# Design review: a nanobody against a Morganellaceae integrase DNA-binding domain-containing protein

Target sequence: MAITDSWLRSTNGKPQEKMVTKSDRDGLSVRVTPKGKIIFQLRYRWNGKGDRIDIGTYPVTSLKDTRDSVTFYRGELEQHRNPKIVKRVRKEFALRAVTVETLIRE

Starting nanobody, numbered sequentially rather than by an antibody scheme: QVQLQESGGGLVQPGGSLRLSCAASGSIGYIISMGWYRQTPGNQRELVATITSRGITDYADSLKGRFTISRENAENTVYLQMNSLKPEDTAIYYCKYFYFDGLGTTAPYWGQGTQVTVSS

Predicted starting complex, target first:
Amino acid sequence: MAITDSWLRSTNGKPQEKMVTKSDRDGLSVRVTPKGKIIFQLRYRWNGKGDRIDIGTYPVTSLKDTRDSVTFYRGELEQHRNPKIVKRVRKEFALRAVTVETLIRE
Amino acid sequence: QVQLQESGGGLVQPGGSLRLSCAASGSIGYIISMGWYRQTPGNQRELVATITSRGITDYADSLKGRFTISRENAENTVYLQMNSLKPEDTAIYYCKYFYFDGLGTTAPYWGQGTQVTVSS
């Protein structure tokens, strides 16, 4: 069962009685909060255990961008890198790069 | 932060070719994908083509075979080769980069667009 842009548009911001989860291919899933907030997640297995990471929130993160992220992280899995760690490292690298650029420009 | 410079647009006759380019500069984290979208007046932007950092391409079905996306890794530059152009390809073409931002989340960034006009 695939997530579509139509479904996302119709669901975004709509009250739900309870949290709803909808699965897609490649480990992508969507969580919809009772207030209608749409959160994209990647589910995957690491050393025999299931795990997950947050990818982004619709519509700031589009479905297309989300699928590109999934493809990126699945490539990291093929290289034996844990998506959870990759996400953390990328955050730390981005913060350091901004700091260096700021100092150089002074 | 990220600055995108689009080039290569213009006026061309039906059947002709154009090559669009988009270069990213500035301090960015990791670019997940780069691509092109297009928009006609009164319509939403539509996907033309994307290419990931690992070279995986994605094309709008109607454009497959006529358009080719490519990238130059060292320059963070993405290209769109457009062949066999038709009047319906007339649109503003937007470059888009999707990357890890300074908050450690993923974020899209758009260029300002370049006009492509296909007219006899």
């Amino acid at each position: 069962m695939a997530i579509t842009d139509s479904w996302l548009r119709s669901t975004n911001g709509k009250p739900q009685e309870k949290m709803v989860t909808k699965s897609d291919r490649d480990g992508l899933s969507v969580r919809v909060t009772p207030k209608g907030k749409i959160i994209f997640q990647l589910r995957y297995r690491w050393n025999g255990k299931g795990d997950r990471i947050d990818i982004g929130t619709y519509p700031v993160t589009s479905l297309k961008d989300t699928r590109d992220s999934v493809t990126f992280y699945r490539g990291e899995l093929e290289q034996h890198r844990n998506p959870k760690i990759v996400k953390r490292v990328r955050k730390e690298f981005a913060l350091r790069a901004v700091t260096v650029e700021t100092l150089i420009r002074e | 932060q990220v600055q995108l410079q689009e080039s290569g647009g213009g006026l061309v006759q039906p059947g002709g070719s154009l090559r669009l380019s988009c270069a990213a500069s500035g301090s960015i984290g990791y670019i997940i994908s780069m691509g092109w979208y297009r928009q006609t007046p009164g319509n939403q932007r539509e996907l033309v083509a994307t290419i990931t950092s690992r070279g995986i391409t994605d094309y709008a079905d109607s454009l497959k075979g006529r358009f080719t996306i490519s990238r130059e890794n060292a320059e963070n530059t993405v290209y769109l080769q457009m062949n066999s152009l038709k009047p319906e390809d007339t649109a503003i073409y937007y470059c888009k980069y999707f990357y890890f931002d300074g908050l450690g989340t993923t974020a899209p960034y758009w260029g300002q667009g370049t006009q492509v006009t296909v007219s006899s």

Every structure and outcome here is a computer prediction, and none has been measured in the lab.

## The CDRs against the target's helices

F100V shrinks a CDR3 ring that rests against target F72 and R90. Predicted binding goes down. The model cannot place the variant reliably, perhaps because valine is too short to cover the aromatic ring and arginine stem.

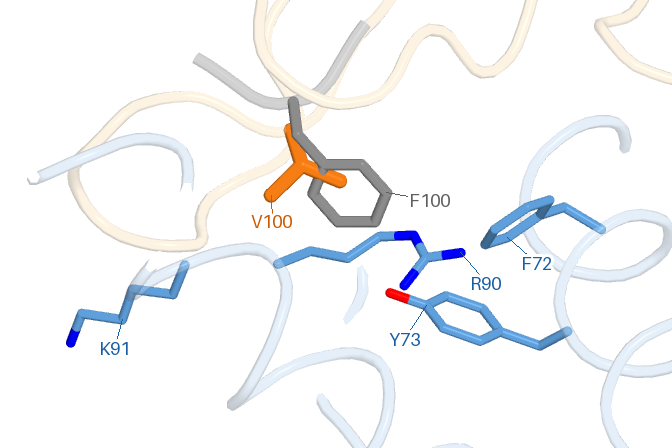
F100V beside target F72, Y73, R90 and K91, with the old side chain gray, the new one orange and target residues blue. Dashes in these pictures mark polar contacts in a single prediction; the discussion ignores those that don't recur across predictions.

T50I replaces a CDR2 threonine that touches and hydrogen-bonds to target K64. In simulations, the variant binds far less favorably than the incumbent, still the starting design. Its placement is uncertain, and isoleucine likely leaves the lysine's charge without a polar partner here.

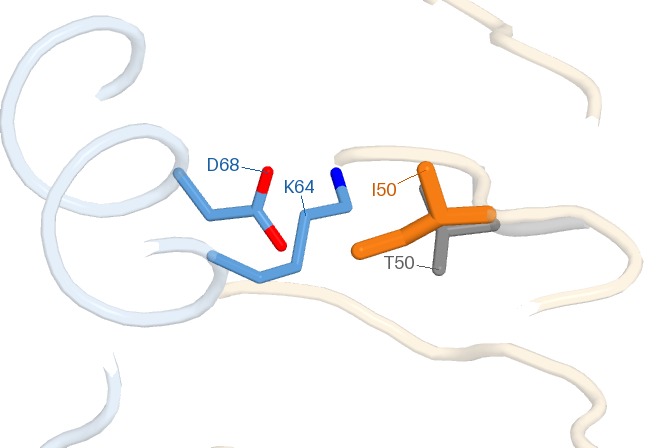
T50I overlaid on the earlier design's pose, near target K64 and D68.

Y30L/D58S alters a CDR1 tyrosine lying against target F72 and R90 and a CDR2 aspartate paired with target K64. The binder is expected to hold the target less avidly than the incumbent. No dependable pose emerges, and losing either the ring or the salt bridge could be responsible.

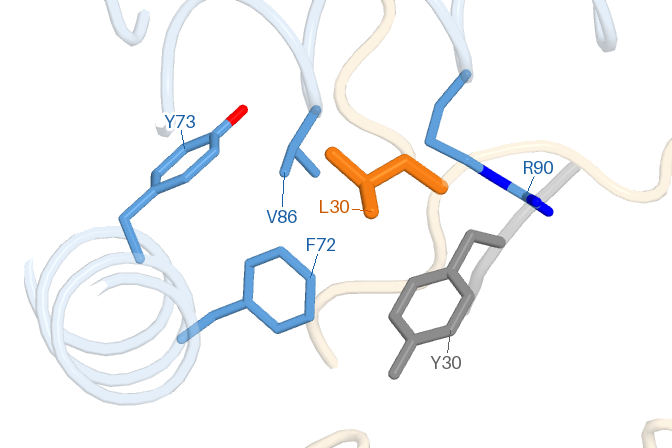
Y30L with target F72, Y73, V86 and R90.

L103Q changes a CDR3 leucine that only grazes target K91. In silico, affinity is on par with the incumbent. Glutamine grazes the same residue, suggesting that little depends on this side chain.

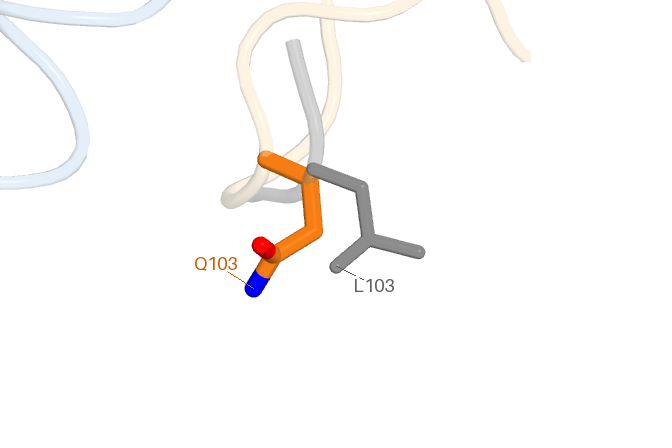
L103Q, with no target residue close enough to draw.

F98W/G104Y enlarges two CDR3 residues, one against target D65 and the other brushing target K91. Modelled binding drops. The complex is poorly defined, and either larger side chain might crowd the interface.

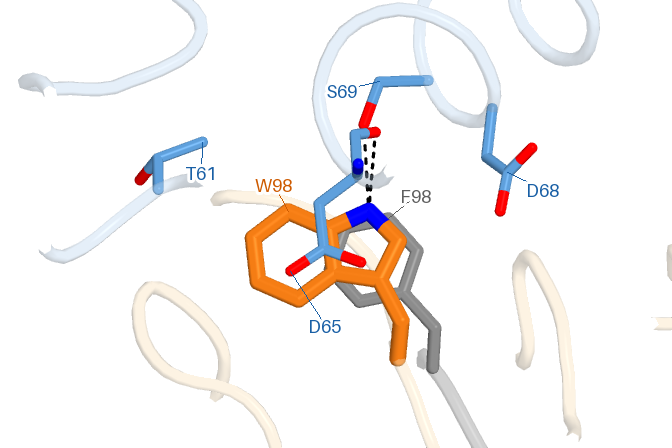
F98W with target T61, D65, D68 and S69.

I32R puts a positive charge in CDR1 where isoleucine leans on target D68. The variant is predicted to bind much less favorably than the incumbent. No trustworthy pose results. Pairing with the aspartate looks plausible on paper, but arginine may be too long for the space.

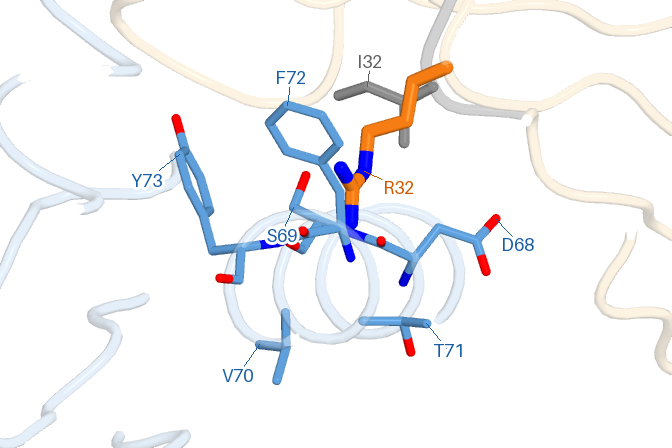
I32R overlaid on the earlier design's pose, beside target D68 through Y73.

P108D replaces a CDR3 proline in slight contact with target V60 and D65. The binder is expected to bind far less avidly than the incumbent. The model settles on no position for it. Aspartate may repel target D65, or the loop may need proline's rigidity.

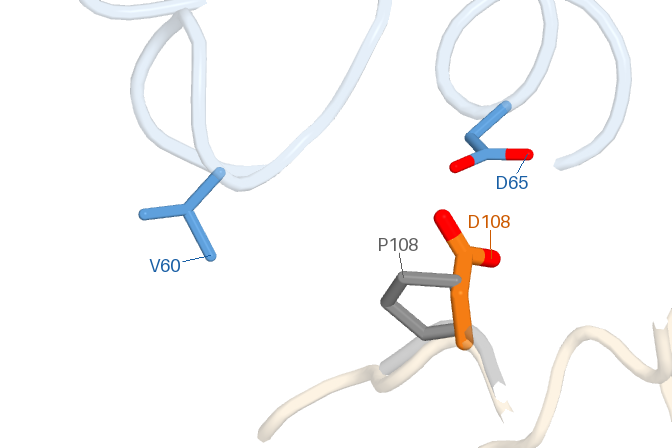
P108D overlaid on the earlier design's pose, near target V60 and D65.

T105N changes a CDR3 threonine with no lasting target contact. Computed affinity roughly matches the incumbent's. Asparagine hydrogen-bonds to target K87 and binder I32 meets target F72, but an exposed hydrogen bond may gain little over water. The substitution is not kept here.

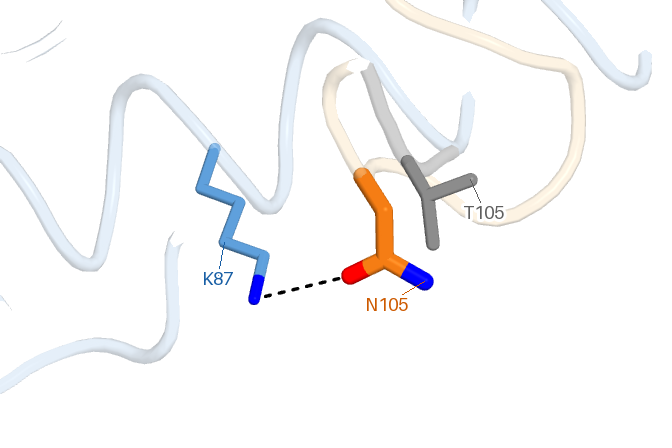
T105N with target K87.

T50I/D101M combines isoleucine at the threonine bonded to target K64 with replacement of a CDR3 aspartate skimming target A94. Predicted binding falls sharply, and the pose is unresolved. T50I alone does as badly, so this says little about methionine.

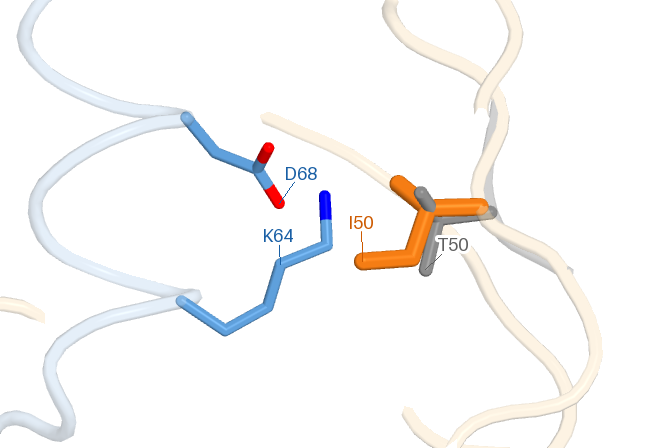
T50I from the paired variant, overlaid on the earlier design's pose near target K64 and D68.

I32Y/F98M changes the binder residues resting on target D68 and D65, respectively. In simulations, it binds far less favorably than the incumbent. No clear arrangement emerges. Crowding at binder position 32 would fit the arginine result, though methionine may contribute.

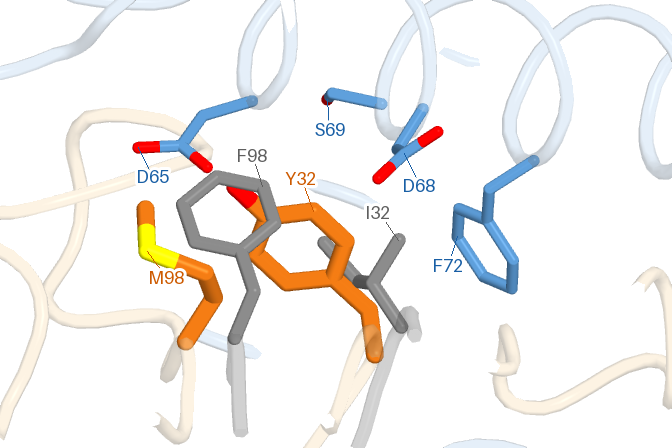
I32Y/F98M with target D65, D68, S69 and F72.

G102I adds a side chain to a CDR3 glycine hovering near target A94, L95 and V98. The binder is predicted to bind about as avidly as the incumbent. Isoleucine only brushes target K91, A94 and L95, so it probably buries little extra surface.

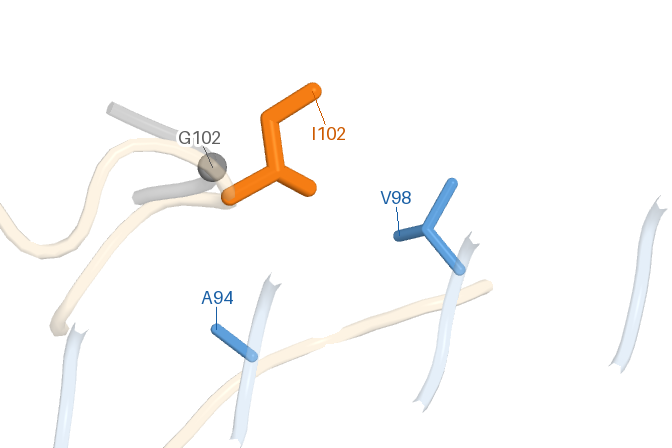
G102I with target A94 and V98.

S27N/D101V replaces a CDR1 serine hydrogen-bonded to target E101 and the binder aspartate near target A94. In silico, affinity declines relative to the incumbent. The pose is uncertain. Asparagine may disturb the serine's bond, but the two effects cannot be separated.

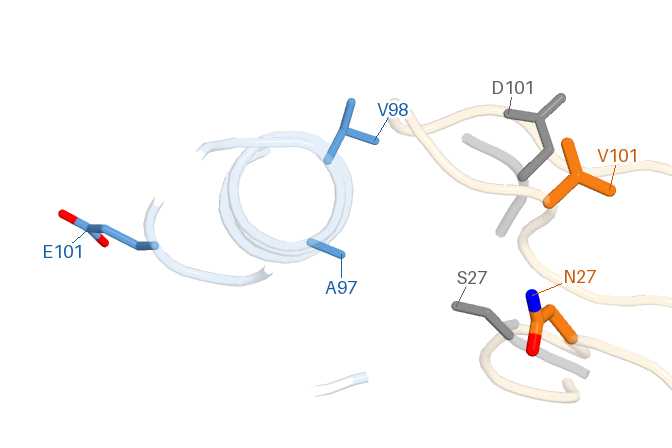
S27N/D101V with target A97, V98 and E101.

## The K64 site and the CDR3 tip

T50Q/G102T changes the threonine bonded to target K64 and the glycine near target A94, L95 and V98. Predicted binding rises substantially, making this the incumbent.

Binder Q50 keeps the hydrogen bond to target K64, while T102 settles against target A94 and L95. Binder I32 moves from target D68 to F72, and binder F98 reaches target S69. The binder loses its S33 hydrogen bond to target D68 and its D58 salt bridge to target K64, and its K96 now lies near that like-charged lysine. The longer glutamine may allow a better overall seating, though this variant cannot divide the credit.

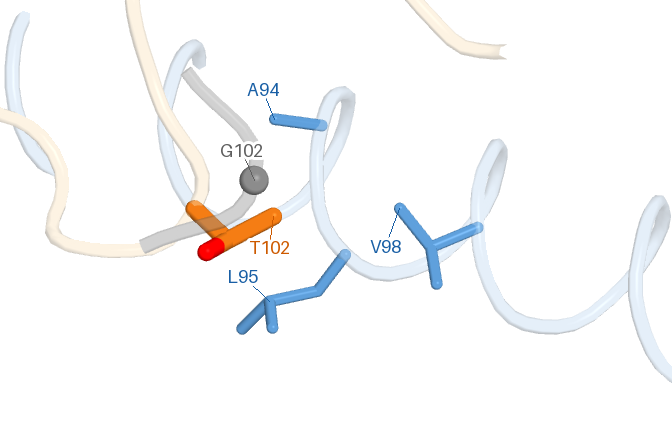
G102T with target A94, L95 and V98.

T105N is tried on the new incumbent, whose threonine also lacks a stable target contact. The variant is predicted to bind more favorably and becomes the incumbent. Asparagine now lies against target strand residues I55 and G56, and binder S27 gains contact with target E101. The altered seating probably brings the strand within reach, which would explain the earlier neutral result.

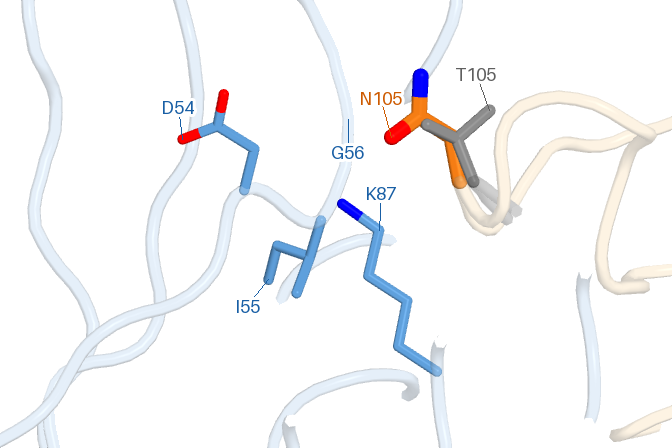
T105N with target D54, I55, G56 and K87.

Q50T restores threonine in place of the glutamine bonded to target K64. The binder is expected to bind far less avidly than the incumbent. Threonine still makes that hydrogen bond, and the original contacts of binder I32, S33 and D58 return. However, binder framework residue Y37 loses its hydrogen bond to target K64, and binder F98 leaves target S69. This isolates Q50 as important, apparently for the arrangement it supports. Moving binder K96 away from target K64 does not compensate.

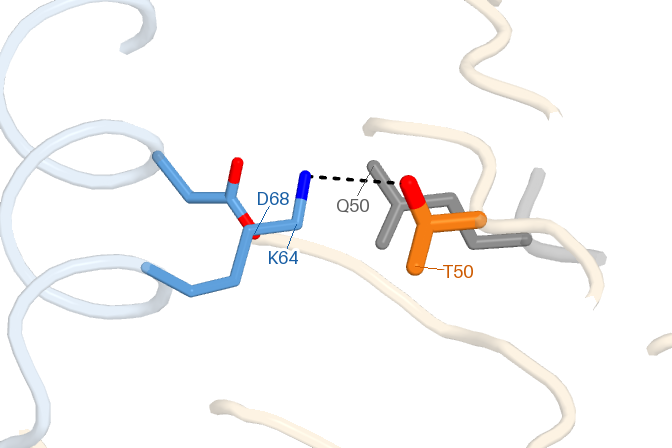
Q50T with target K64 and D68.

## CDR3 and the edges of the interface

F98L trims a binder ring touching target D65, D68 and S69. Computed affinity improves, and the variant becomes the incumbent. Leucine retains only the D65 contact, but binder T106 now rests against target T61 and D65. Removing bulk probably lets the neighboring stretch of CDR3 move closer.

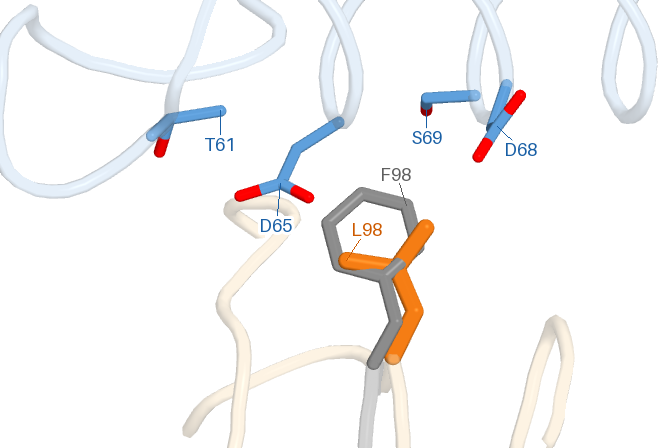
F98L with target T61, D65, D68 and S69.

T102I/N105D changes the binder residues against target A94 and L95 and against target I55 and G56. Predicted binding stays put, and the incumbent stands. Those contacts persist, and the aspartate adds a salt bridge to target K87. The cost of shedding water may offset that pairing, or the substitutions may cancel.

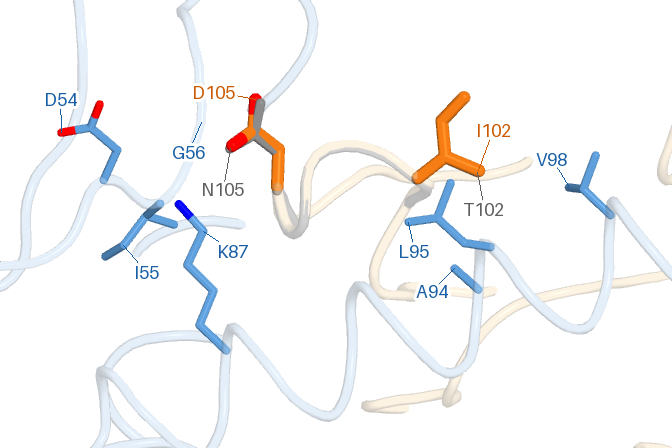
T102I/N105D with target D54, I55, G56, K87, A94, L95 and V98.

R54L/L98I replaces a CDR2 arginine near the like-charged target R81 and the leucine touching target D65. In simulations, it binds far less favorably than the incumbent. Binder L54 makes no stable contact, I98 still touches target D65, and binder Y37 stops resting against target K64. Isoleucine's branching near the backbone may disturb the fit, but these small contact changes do not explain so large a loss, and either substitution could cause it.

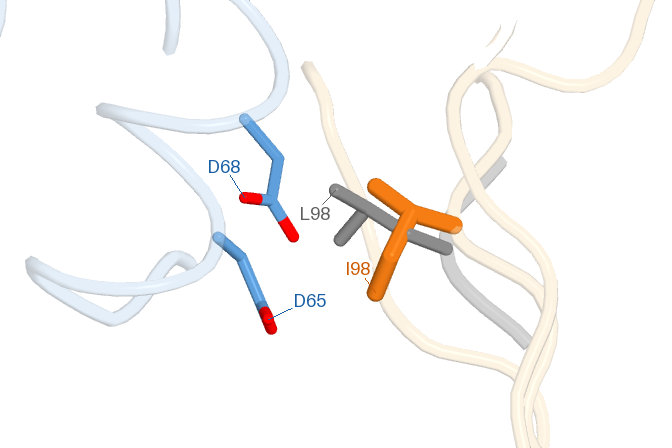
L98I with target D65 and D68.

L103A shortens the binder leucine that skims target K87 and K91. The binder is expected to bind about as avidly as the incumbent, which is retained. Alanine makes the same faint contacts, consistent with a peripheral position.

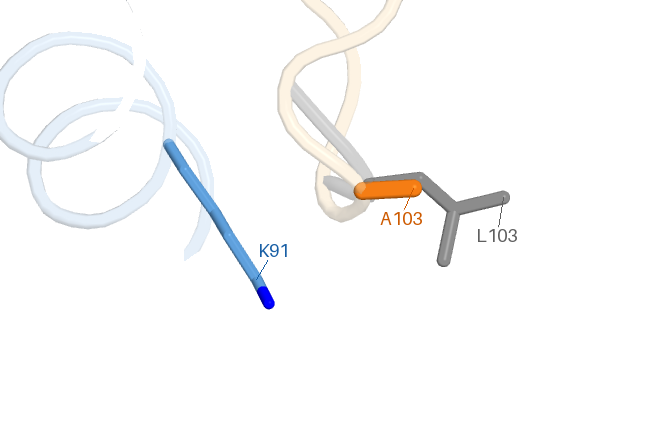
L103A with target K91.

## What the target asks of a binder

The best design carries T50Q/F98L/G102T/T105N. It is predicted to bind far better than the starting nanobody, and its interface is modelled with confidence.

Final sequence: QVQLQESGGGLVQPGGSLRLSCAASGSIGYIISMGWYRQTPGNQRELVAQITSRGITDYADSLKGRFTISRENAENTVYLQMNSLKPEDTAIYYCKYLYFDTLGNTAPYWGQGTQVTVSS

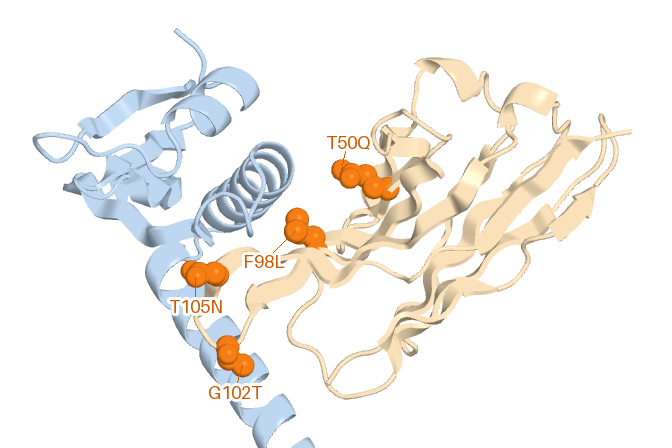
The whole final complex, with the target pale blue, the binder pale orange and side chains that differ from the start as orange spheres.

The predictions favor polar partners for target K64: binder Q50, supported by framework Y37. Threonine at 50 gives much weaker predicted binding, and isoleucine fares badly even against threonine. Binder K96 forms a salt bridge with target D65 despite sitting near K64.

Around target F72 and R90, the predictions favor keeping the binder's aromatic F100 and Y30, with I32 alongside, although Y30 is never changed alone. Binder S27 hydrogen-bonds to target E101 at the far end of the interface.

In CDR3, leucine is preferred to phenylalanine at 98, apparently making room for T106, which hydrogen-bonds to target I55, T61 and S69. Asparagine at 105 helps only in the background carrying Q50 and T102. Binder T102 covers target A94 and L95, but its own benefit is unproven, and position 103 tolerates glutamine or alanine.

The predictions argue against arginine at binder position 32, valine at 100, aspartate at 108 and the R54L/L98I pair. They also favor judging the fit as a whole: a new salt bridge can bring no net gain, and a neutral substitution can become useful once the binder sits differently.